The target is an ASCH domain-containing protein from a Thermoproteota archaeon.

Target sequence: MGRRKSLRFDKRYVDSILRGEKVTTIRRTTRLKPGDVVNLVAGGEVFGEALVKDVKRVSLSGLTDEEARRDGFESKEGLVKALKRYYGRKVLEEDQLWMIEFQLLGSGDERVEGEEG

Starting binder: NEELRYKQLEEDVIEEVKLVKEDLKGKGKSPEKIADNLVDVINEMFLREFGDIPPKEAYKRIKKIIKKVAKELGISKKLKKLMLKNLDEFFKDQ

The predicted pose of the binder on its target:
């Protein structure tokens, strides 16, 4: 089977991912492993590709503000709010999460408008 | 077009749920654990795509997706009921 796995994101995170400011995502479940190459998807469209660098188990209680910043939030409070949005209040009780670190794969200097062709 | 995005998401959800379900069954997980994880996957995929829609509309559309997933993948009546129960509990807090 040659189909590439995907990581889906809310559109609000696309710019921070492309700027290299968001380098992790926290998921309650994952099939990803270090070494996987994934499509980054938002709004139904692939916006990039990434190498999965690491997949580690983390607890919600143990997450730090620094880890939240690597995930694209100003603080742990913002990250927790986002997780509750996707997984509901139960995420607060189970404390079993996966931190997926990814590295955006470059396509060169193709960021200029009108380069589609 | 929002309806086109909805249909595309539905197709992607069906495929991802198929893979996650096969993995969890291969690991011997209980029907309760499988339902919990499948609803997580569906909710996450939907809410990451349609993050700004009202909770009532999200509930209705996710419920339709669960029913379609169950039909397309031949999910048992028992597992489907567990998934719908988990969805109801998720949206009680929304």
């Amino acid at each position: 089977m040659g189909r590439r796995k995907s990581l889906r994101f809310d559109k609000r995170y696309v710019d921070s991912i492309l700027r290299g400011e968001k380098v992790t995502t926290i998921r309650r479940t994952t099939r990803l492993k270090p070494g996987d190459v994934v499509n980054l998807v938002a709004g139904g469209e692939v916006f990039g590709e990434a190498l999965v660098k690491d997949v580690k188990r983390v607890s919600l209680s143990g997450l730090t503000d620094e880890e939240a910043r690597r995930d694209g939030f100003e603080s742990k409070e913002g990250l927790v709010k986002a997780l509750k949005r996707y997984y509901g209040r139960k995420v607060l009780e189970e404390d079993q999460l996966w931190m997926i670190e990814f590295q955006l794969l470059g396509s060169g200097d193709e960021r200029v408008e009108g380069e589609e062709g | 077009n929002e309806e086109l995005r909805y249909k595309q998401l539905e197709e992607d959800v069906i495929e991802e749920v198929k893979l996650v379900k096969e993995d969890l069954k291969g690991k011997g997980k209980s029907p309760e654990k499988i339902a919990d994880n499948l609803v997580d996957v569906i909710n996450e995929m939907f809410l990451r795509e349609f993050g700004d829609i009202p909770p009532k509309e999200a509930y209705k559309r996710i419920k339709k997706i669960i029913k379609k997933v169950a039909k397309e993948l031949g999910i048992s009546k028992k597992l489907k009921k567990l998934m719908l129960k988990n969805l109801d509990e998720f949206f009680k807090d929304q």

Every structure and outcome here was computed rather than measured, so all statements about binding are predictions.

## Trial 1: E49R

The binder's E49, on helix 2, lay against target G43 and hydrogen-bonded to the backbone of G43 and G44. With E49R, predicted affinity was lower than for the starting design.

Arginine stayed against G43 but made neither bond, and salt bridges to target R8 and R85 disappeared elsewhere. This loop probably favors a hydrogen-bond acceptor, which an arginine side chain cannot supply.

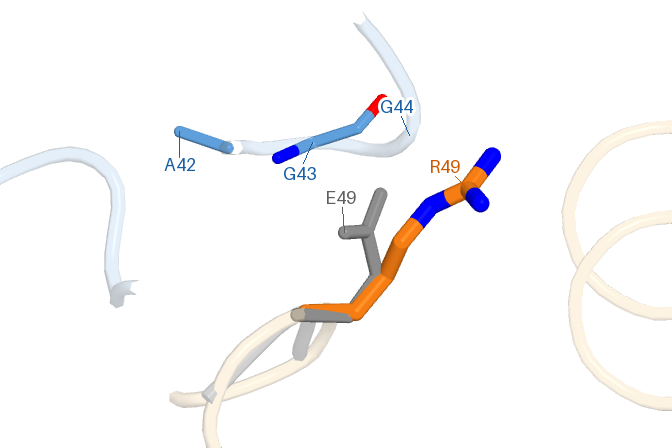
E49R beside target A42, G43 and G44, with the old side chain in gray, the new one in orange and target residues in blue. Each close-up shows one of several predicted models, with close polar atoms joined by dashes; the text counts only contacts that most of the models share.

## Trial 2: D12A/D40A

D12A/D40A removed two binder acids. D12 on helix 1 had paired with target R8, while D40 on helix 2 had paired with R28 and K90 and touched Y87. Predicted affinity was about the same, and the edits were not kept.

A12 only grazed R8, A40 still rested against R28, and two other salt bridges were lost. Neither acid seemed essential.

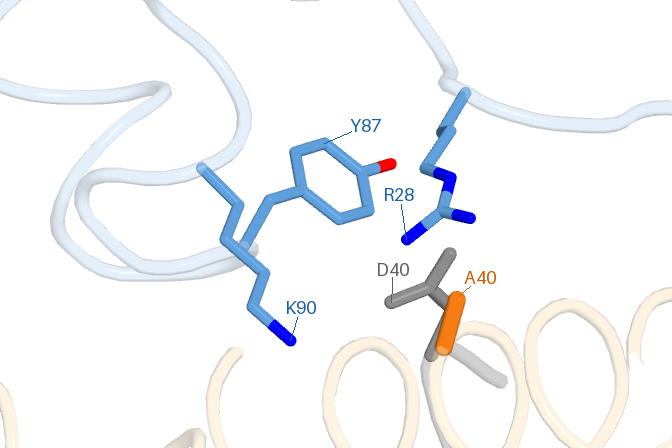
D40A with target R28, Y87 and K90.

## Trial 3: D93R

D93R reversed the charge of a helix 4 residue that formed a salt bridge with target R89. The variant came out level in the prediction and was set aside.

The two arginines hardly met, suggesting that the original bridge contributed little.

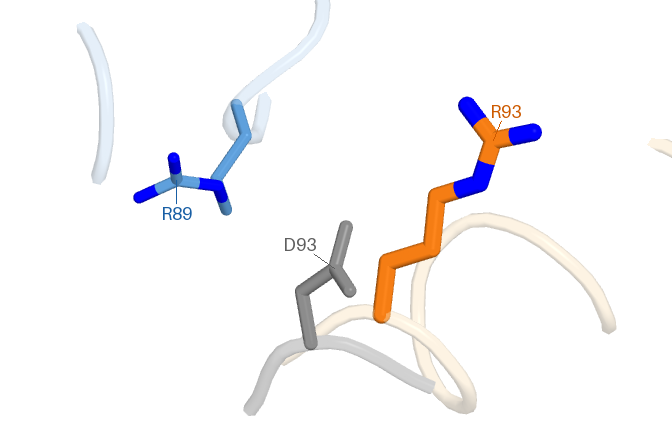
D93R beside target R89.

## Trial 4: E16I/L19F/L47F/D93S

On binder helix 1, E16 had paired with target R31 and L19 had leaned against it. L47 on helix 2 had touched target Y86, and D93 had paired with R89. With all four replaced, the modelled interface deteriorated sharply.

The discarded variant could not be placed reliably on the target, leaving no contacts to show which edit was responsible.

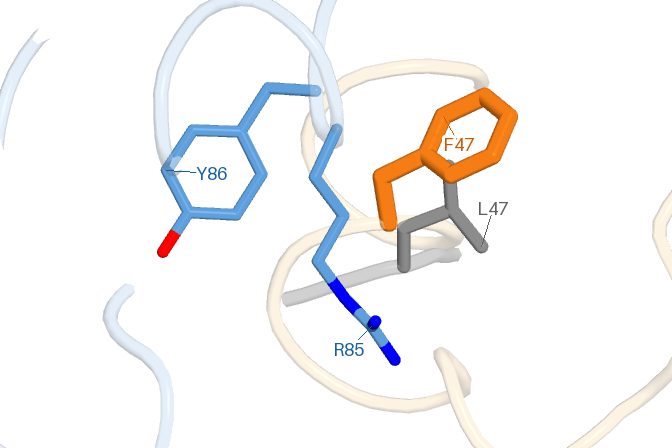
L47F with target R85 and Y86.

## Trial 5: D36Q

D36Q neutralized a helix 2 acid that bridged to target R28 and K90 but also sat near the like-charged E94. Predicted affinity was essentially unchanged, so the starting sequence remained the working design.

Glutamine only brushed R28 and K90, and the binder's bonds to target R85 were lost. Relief from the repulsion may have offset the missing attractions.

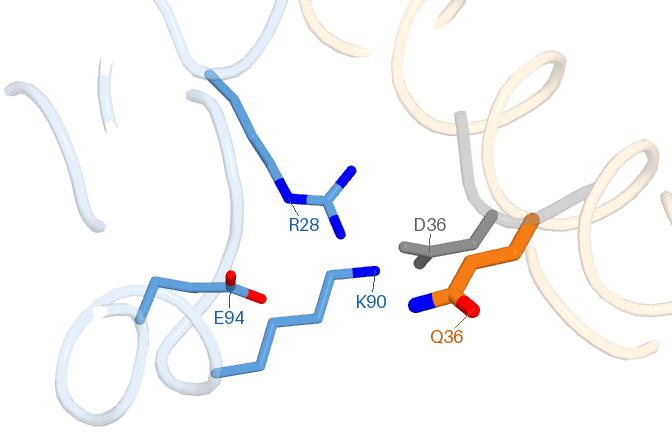
D36Q with target R28, K90 and E94.

## Trial 6: E15V/E16Y

E15V/E16Y replaced neighbors on helix 1: E15 had no steady target contact, while E16 paired with target R31. The variant came out far behind in the prediction and was dropped.

V15 found no partner either, and Y16 lay against target R31 and G117. Losing two negative charges near an arginine may have hurt, though their effects could not be separated here.

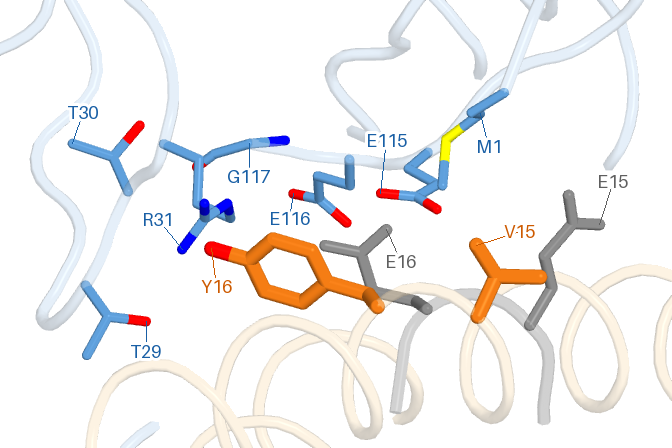
E15V/E16Y with nearby target residues, including T29, R31 and G117.

## Trial 7: L19G/N86Y

L19G removed the helix 1 side chain that leaned on target R31, and N86Y changed a helix 4 residue with no steady target contact. Predicted affinity was higher, and this became the working design.

G19 scarcely reached R31, and the binder's new Y86 stayed out of the interface. The contacts do not explain the gain or single out either edit.

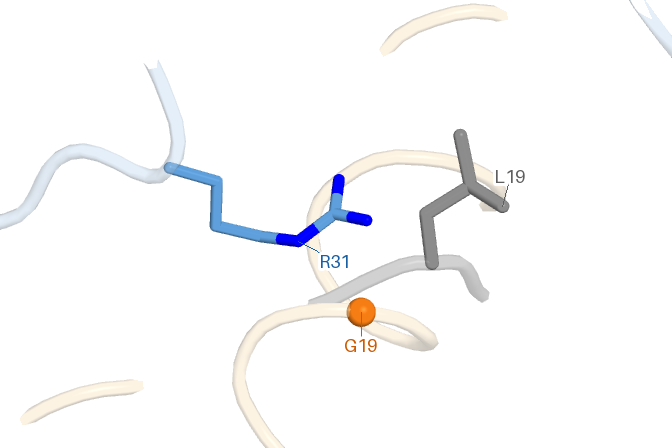
L19G beside target R31.

## Trial 8: E16Y

E16Y was now made alone on the new working design, again replacing the acid paired with target R31. The modelled interface deteriorated, and E16 stayed.

Tyrosine lay along R31 and hydrogen-bonded to its backbone. Those contacts apparently did not make up for the lost charge.

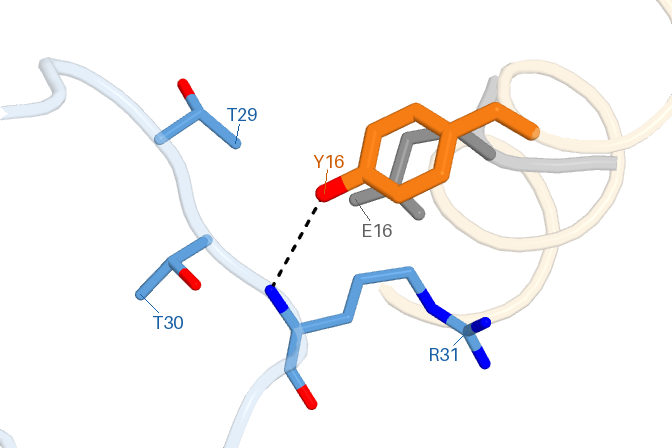
E16Y with target T29, T30 and R31.

## Trial 9: E16K/D36F/E44P/R48A

Three of these edits removed binder acids: E16 had paired with target R31, D36 with R28 and K90, and E44 with R27. The fourth shortened R48 on helix 2, which touched target R8, R27 and Y86 and hydrogen-bonded to the backbone of D10 and I26. Predicted affinity was much lower, and nothing was carried forward.

No dependable binding arrangement emerged. Proline may have disrupted helix 2, but the loss of so many partners is also a plausible cause.

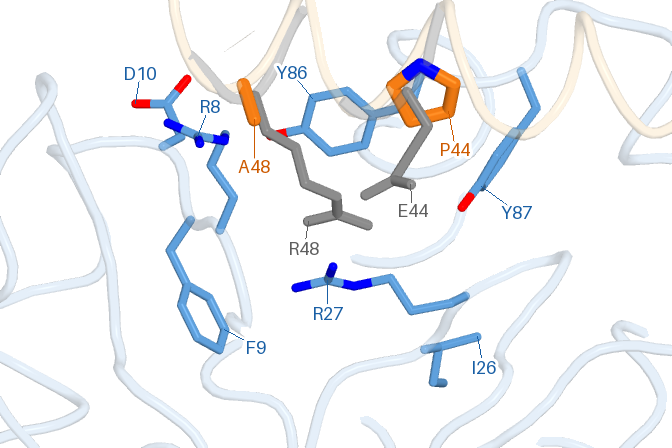
E44P/R48A laid onto the earlier design's pose, with target residues including R8, R27, Y86 and Y87.

## Trial 10: E44W/R48L

E44W/R48L put hydrophobic side chains at two of those helix 2 positions. E44 had touched target Y87 as well as pairing with R27, and R48 had reached the backbone of I26. This variant fell far behind in the prediction and was rejected.

W44 met target R27, Y86 and Y87, while L48 met R8, D10 and Y86. The salt bridge and hydrogen bonds were gone, however, and binder L47 lost its hold on target Y86. Nonpolar bulk seemed a poor substitute for this polar pair.

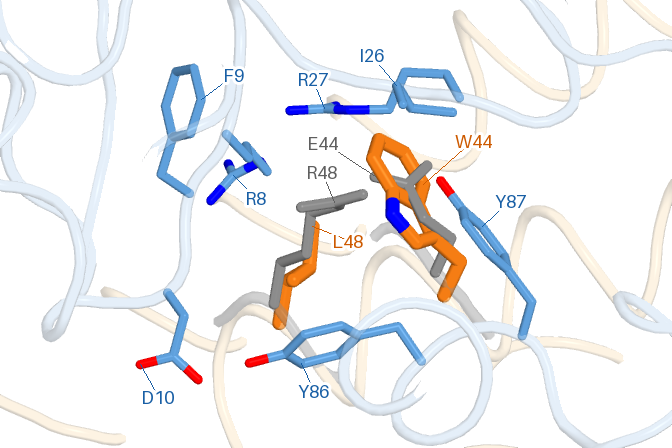
E44W/R48L with target residues including D10, I26, R27, Y86 and Y87.

## Trial 11: R5E/E16L

On helix 1, R5E reversed a charge resting against target G43, while E16L removed the acid paired with R31. Predicted affinity was lower, leaving the working design as it was.

E5 touched target G43 and G44, and L16 touched R31 without a salt bridge. This fit a preference for negative charge at position 16, although R5E may have contributed.

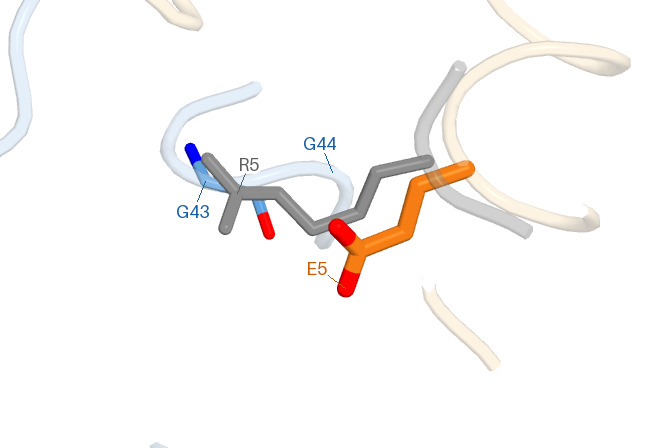
R5E beside target G43 and G44.

## Trial 12: E15D/D40A/V41D/E44Q

E15D shortened a helix 1 acid that grazed target R31. The other edits fell on helix 2, where D40 paired with target R28 and K90, V41 touched T29, and E44 paired with R27. The modelled interface improved, and all four entered the working design.

A40 lay against target R28 and Y87, and Q44 kept the contact with Y87. D15 only brushed target R3, as D41 did T29, while binder N37 gained contact with T29. Several salt bridges vanished, including the one from E16 to target R31. Burying fewer acids beside Y87 might have lowered the cost of shedding water, but no single edit can take the credit.

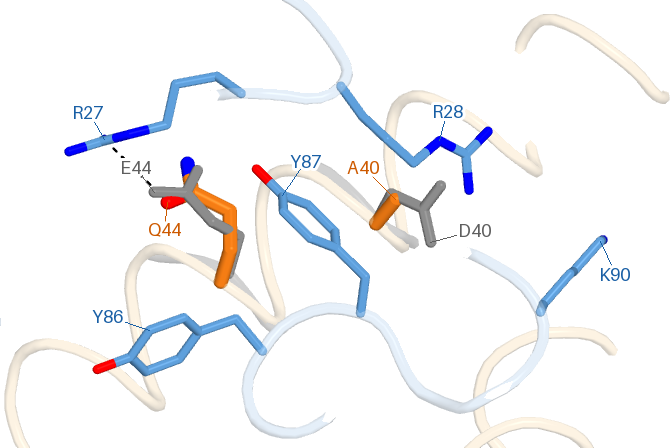
D40A/E44Q with target R27, R28, Y86, Y87 and K90.

## Trial 13: D93E

D93E lengthened the helix 4 acid, which by now only skimmed target R89. Predicted affinity held steady, and D93 was retained.

Glutamate engaged R89 no more closely. As with D93R, the position appeared to matter little.

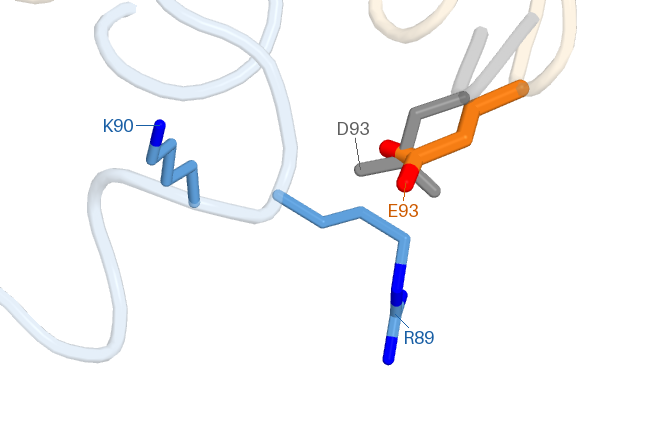
D93E with target R89 and K90.

## Trial 14: Q8Y

Q8Y placed a ring on helix 1, where glutamine made glancing contact with target R8 and G44. The prediction was roughly a tie, and the edit was not adopted.

Tyrosine's contacts were just as faint, so its extra surface probably went unused.

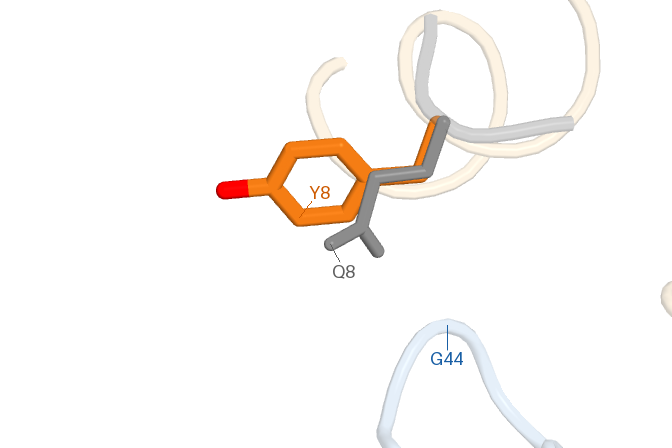
Q8Y beside target G44.

## Trial 15: V20L

V20L added one carbon to a helix 1 side chain resting against target R31. It came out ahead in the prediction and joined the working design.

Leucine settled against target T29 instead, and binder N37 gained a hydrogen bond to R28. The longer reach may have seated both helices more snugly against this loop.

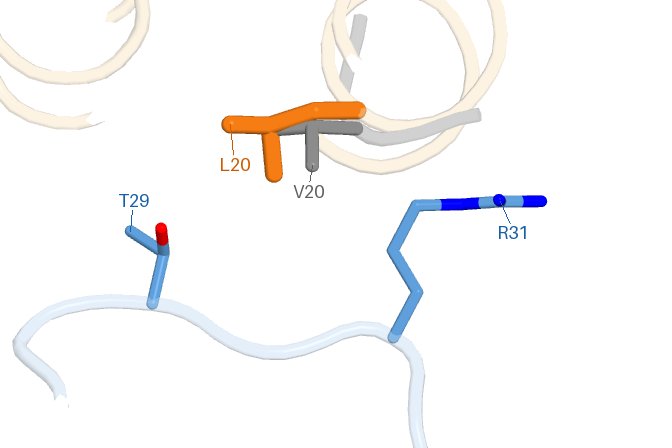
V20L with target T29 and R31.

## Trial 16: D12T/D36M/Q44M/L47Y

Binder D12 had paired with target R8, and D36 with R28 and K90. Farther along helix 2, Q44 and L47 had touched target Y87 and Y86, respectively. Replacing all four left predicted affinity far lower, and the edits were discarded.

The binder's placement was too uncertain to read contacts from. Earlier edits at 12 and 36 had been tolerated, which casts some suspicion on 44 and 47, but the combination itself could have been the problem.

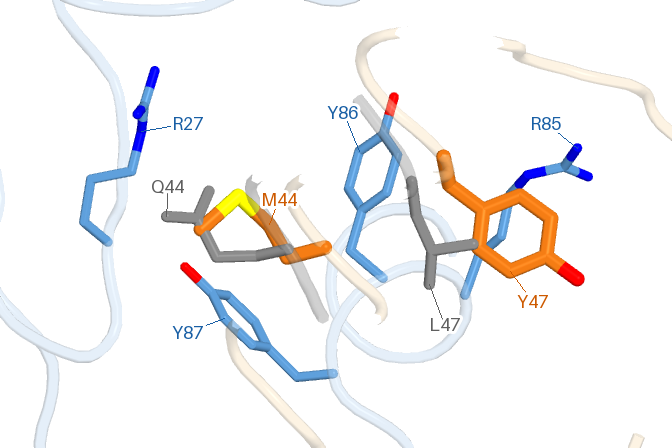
Q44M/L47Y with target R27, R85, Y86 and Y87.

## Trial 17: L9N

L9N exchanged a helix 1 leucine lying against target R8 for a smaller, polar residue. The modelled interface deteriorated, so leucine stayed.

N9 made no lasting target contact, and hydrogen bonds from binder N37 to target R28 and from binder E49 to target G43 were lost. Arginine has a hydrocarbon stem as well as a charged tip, and leucine probably gave that stem a surface to rest on.

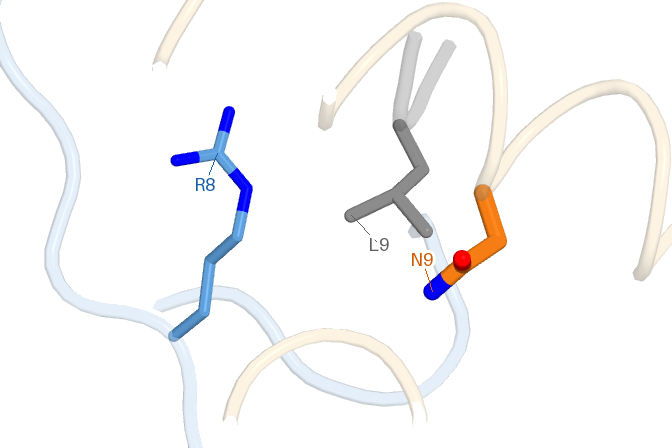
L9N beside target R8.

## Trial 18: G19E/F90M

G19E added an acid where helix 1 scarcely met target R31, and F90M replaced the helix 4 ring touching target Y87 and G88. The pair came out behind in the prediction and was not kept.

E19 formed a salt bridge with R31, but binder D23 lost its own. M90 held Y87 without G88, and binder E49 lost its bond to G43. New hydrogen bonds from binder N43 to the backbone of target R85 and Y86 apparently did not compensate. Either edit could have been responsible.

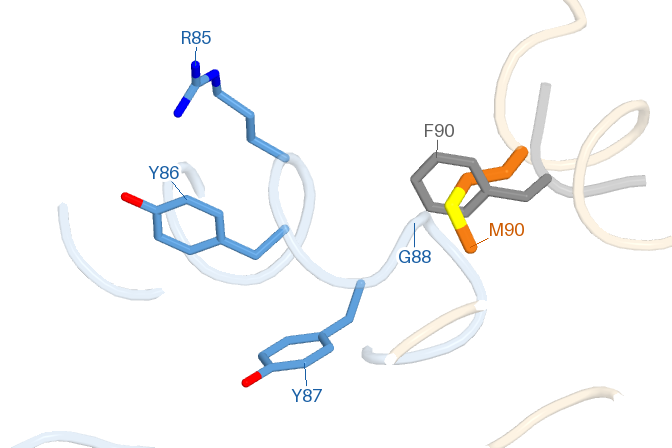
F90M with target R85, Y86, Y87 and G88.

## The resulting design

The best design came from trial 15. It carried E15D/L19G/V20L/D40A/V41D/E44Q/N86Y, with a confidently modelled interface and much higher predicted affinity than the start.

Final binder: NEELRYKQLEEDVIDEVKGLKEDLKGKGKSPEKIADNLVADINQMFLREFGDIPPKEAYKRIKKIIKKVAKELGISKKLKKLMLKYLDEFFKDQ

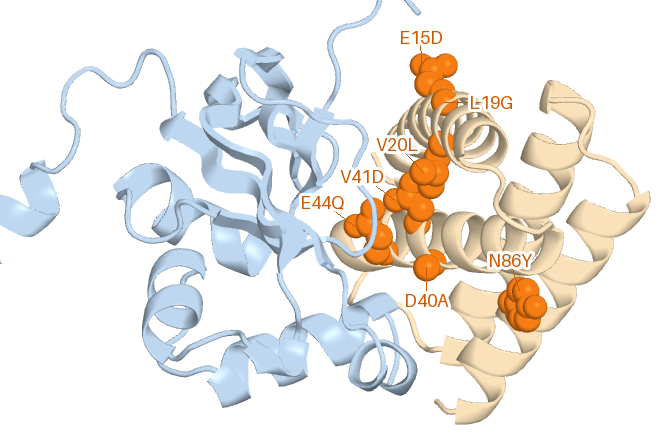
The whole final complex, with the target in pale blue, the binder in pale orange and side chains that differ from the start as orange spheres.

## What this target wants

The predictions favored a binder that covered target Y86 and Y87, using L47, R48 and Q44 on helix 2 and aromatic F90 on helix 4. Single edits gave the clearest support for leucine at 9 against target R8, leucine at 20 against T29, and glutamate at 49 accepting backbone hydrogen bonds from G43 and G44. Small A40 and polar N37 sat against target R28.

Binder acids D12, D23 and D36 complemented the target's basic surface, but more salt bridges did not reliably mean higher predicted affinity. The best design did without acids at 40 and 44, and binder positions 8 and 93 were indifferent to the single edits tried.

The predictions argued against reversing the charge at 49, putting a small polar residue at 9, or replacing the acid at 16. Hydrophobic replacements at 44 and 48 also fared poorly, although these were only tested in combination.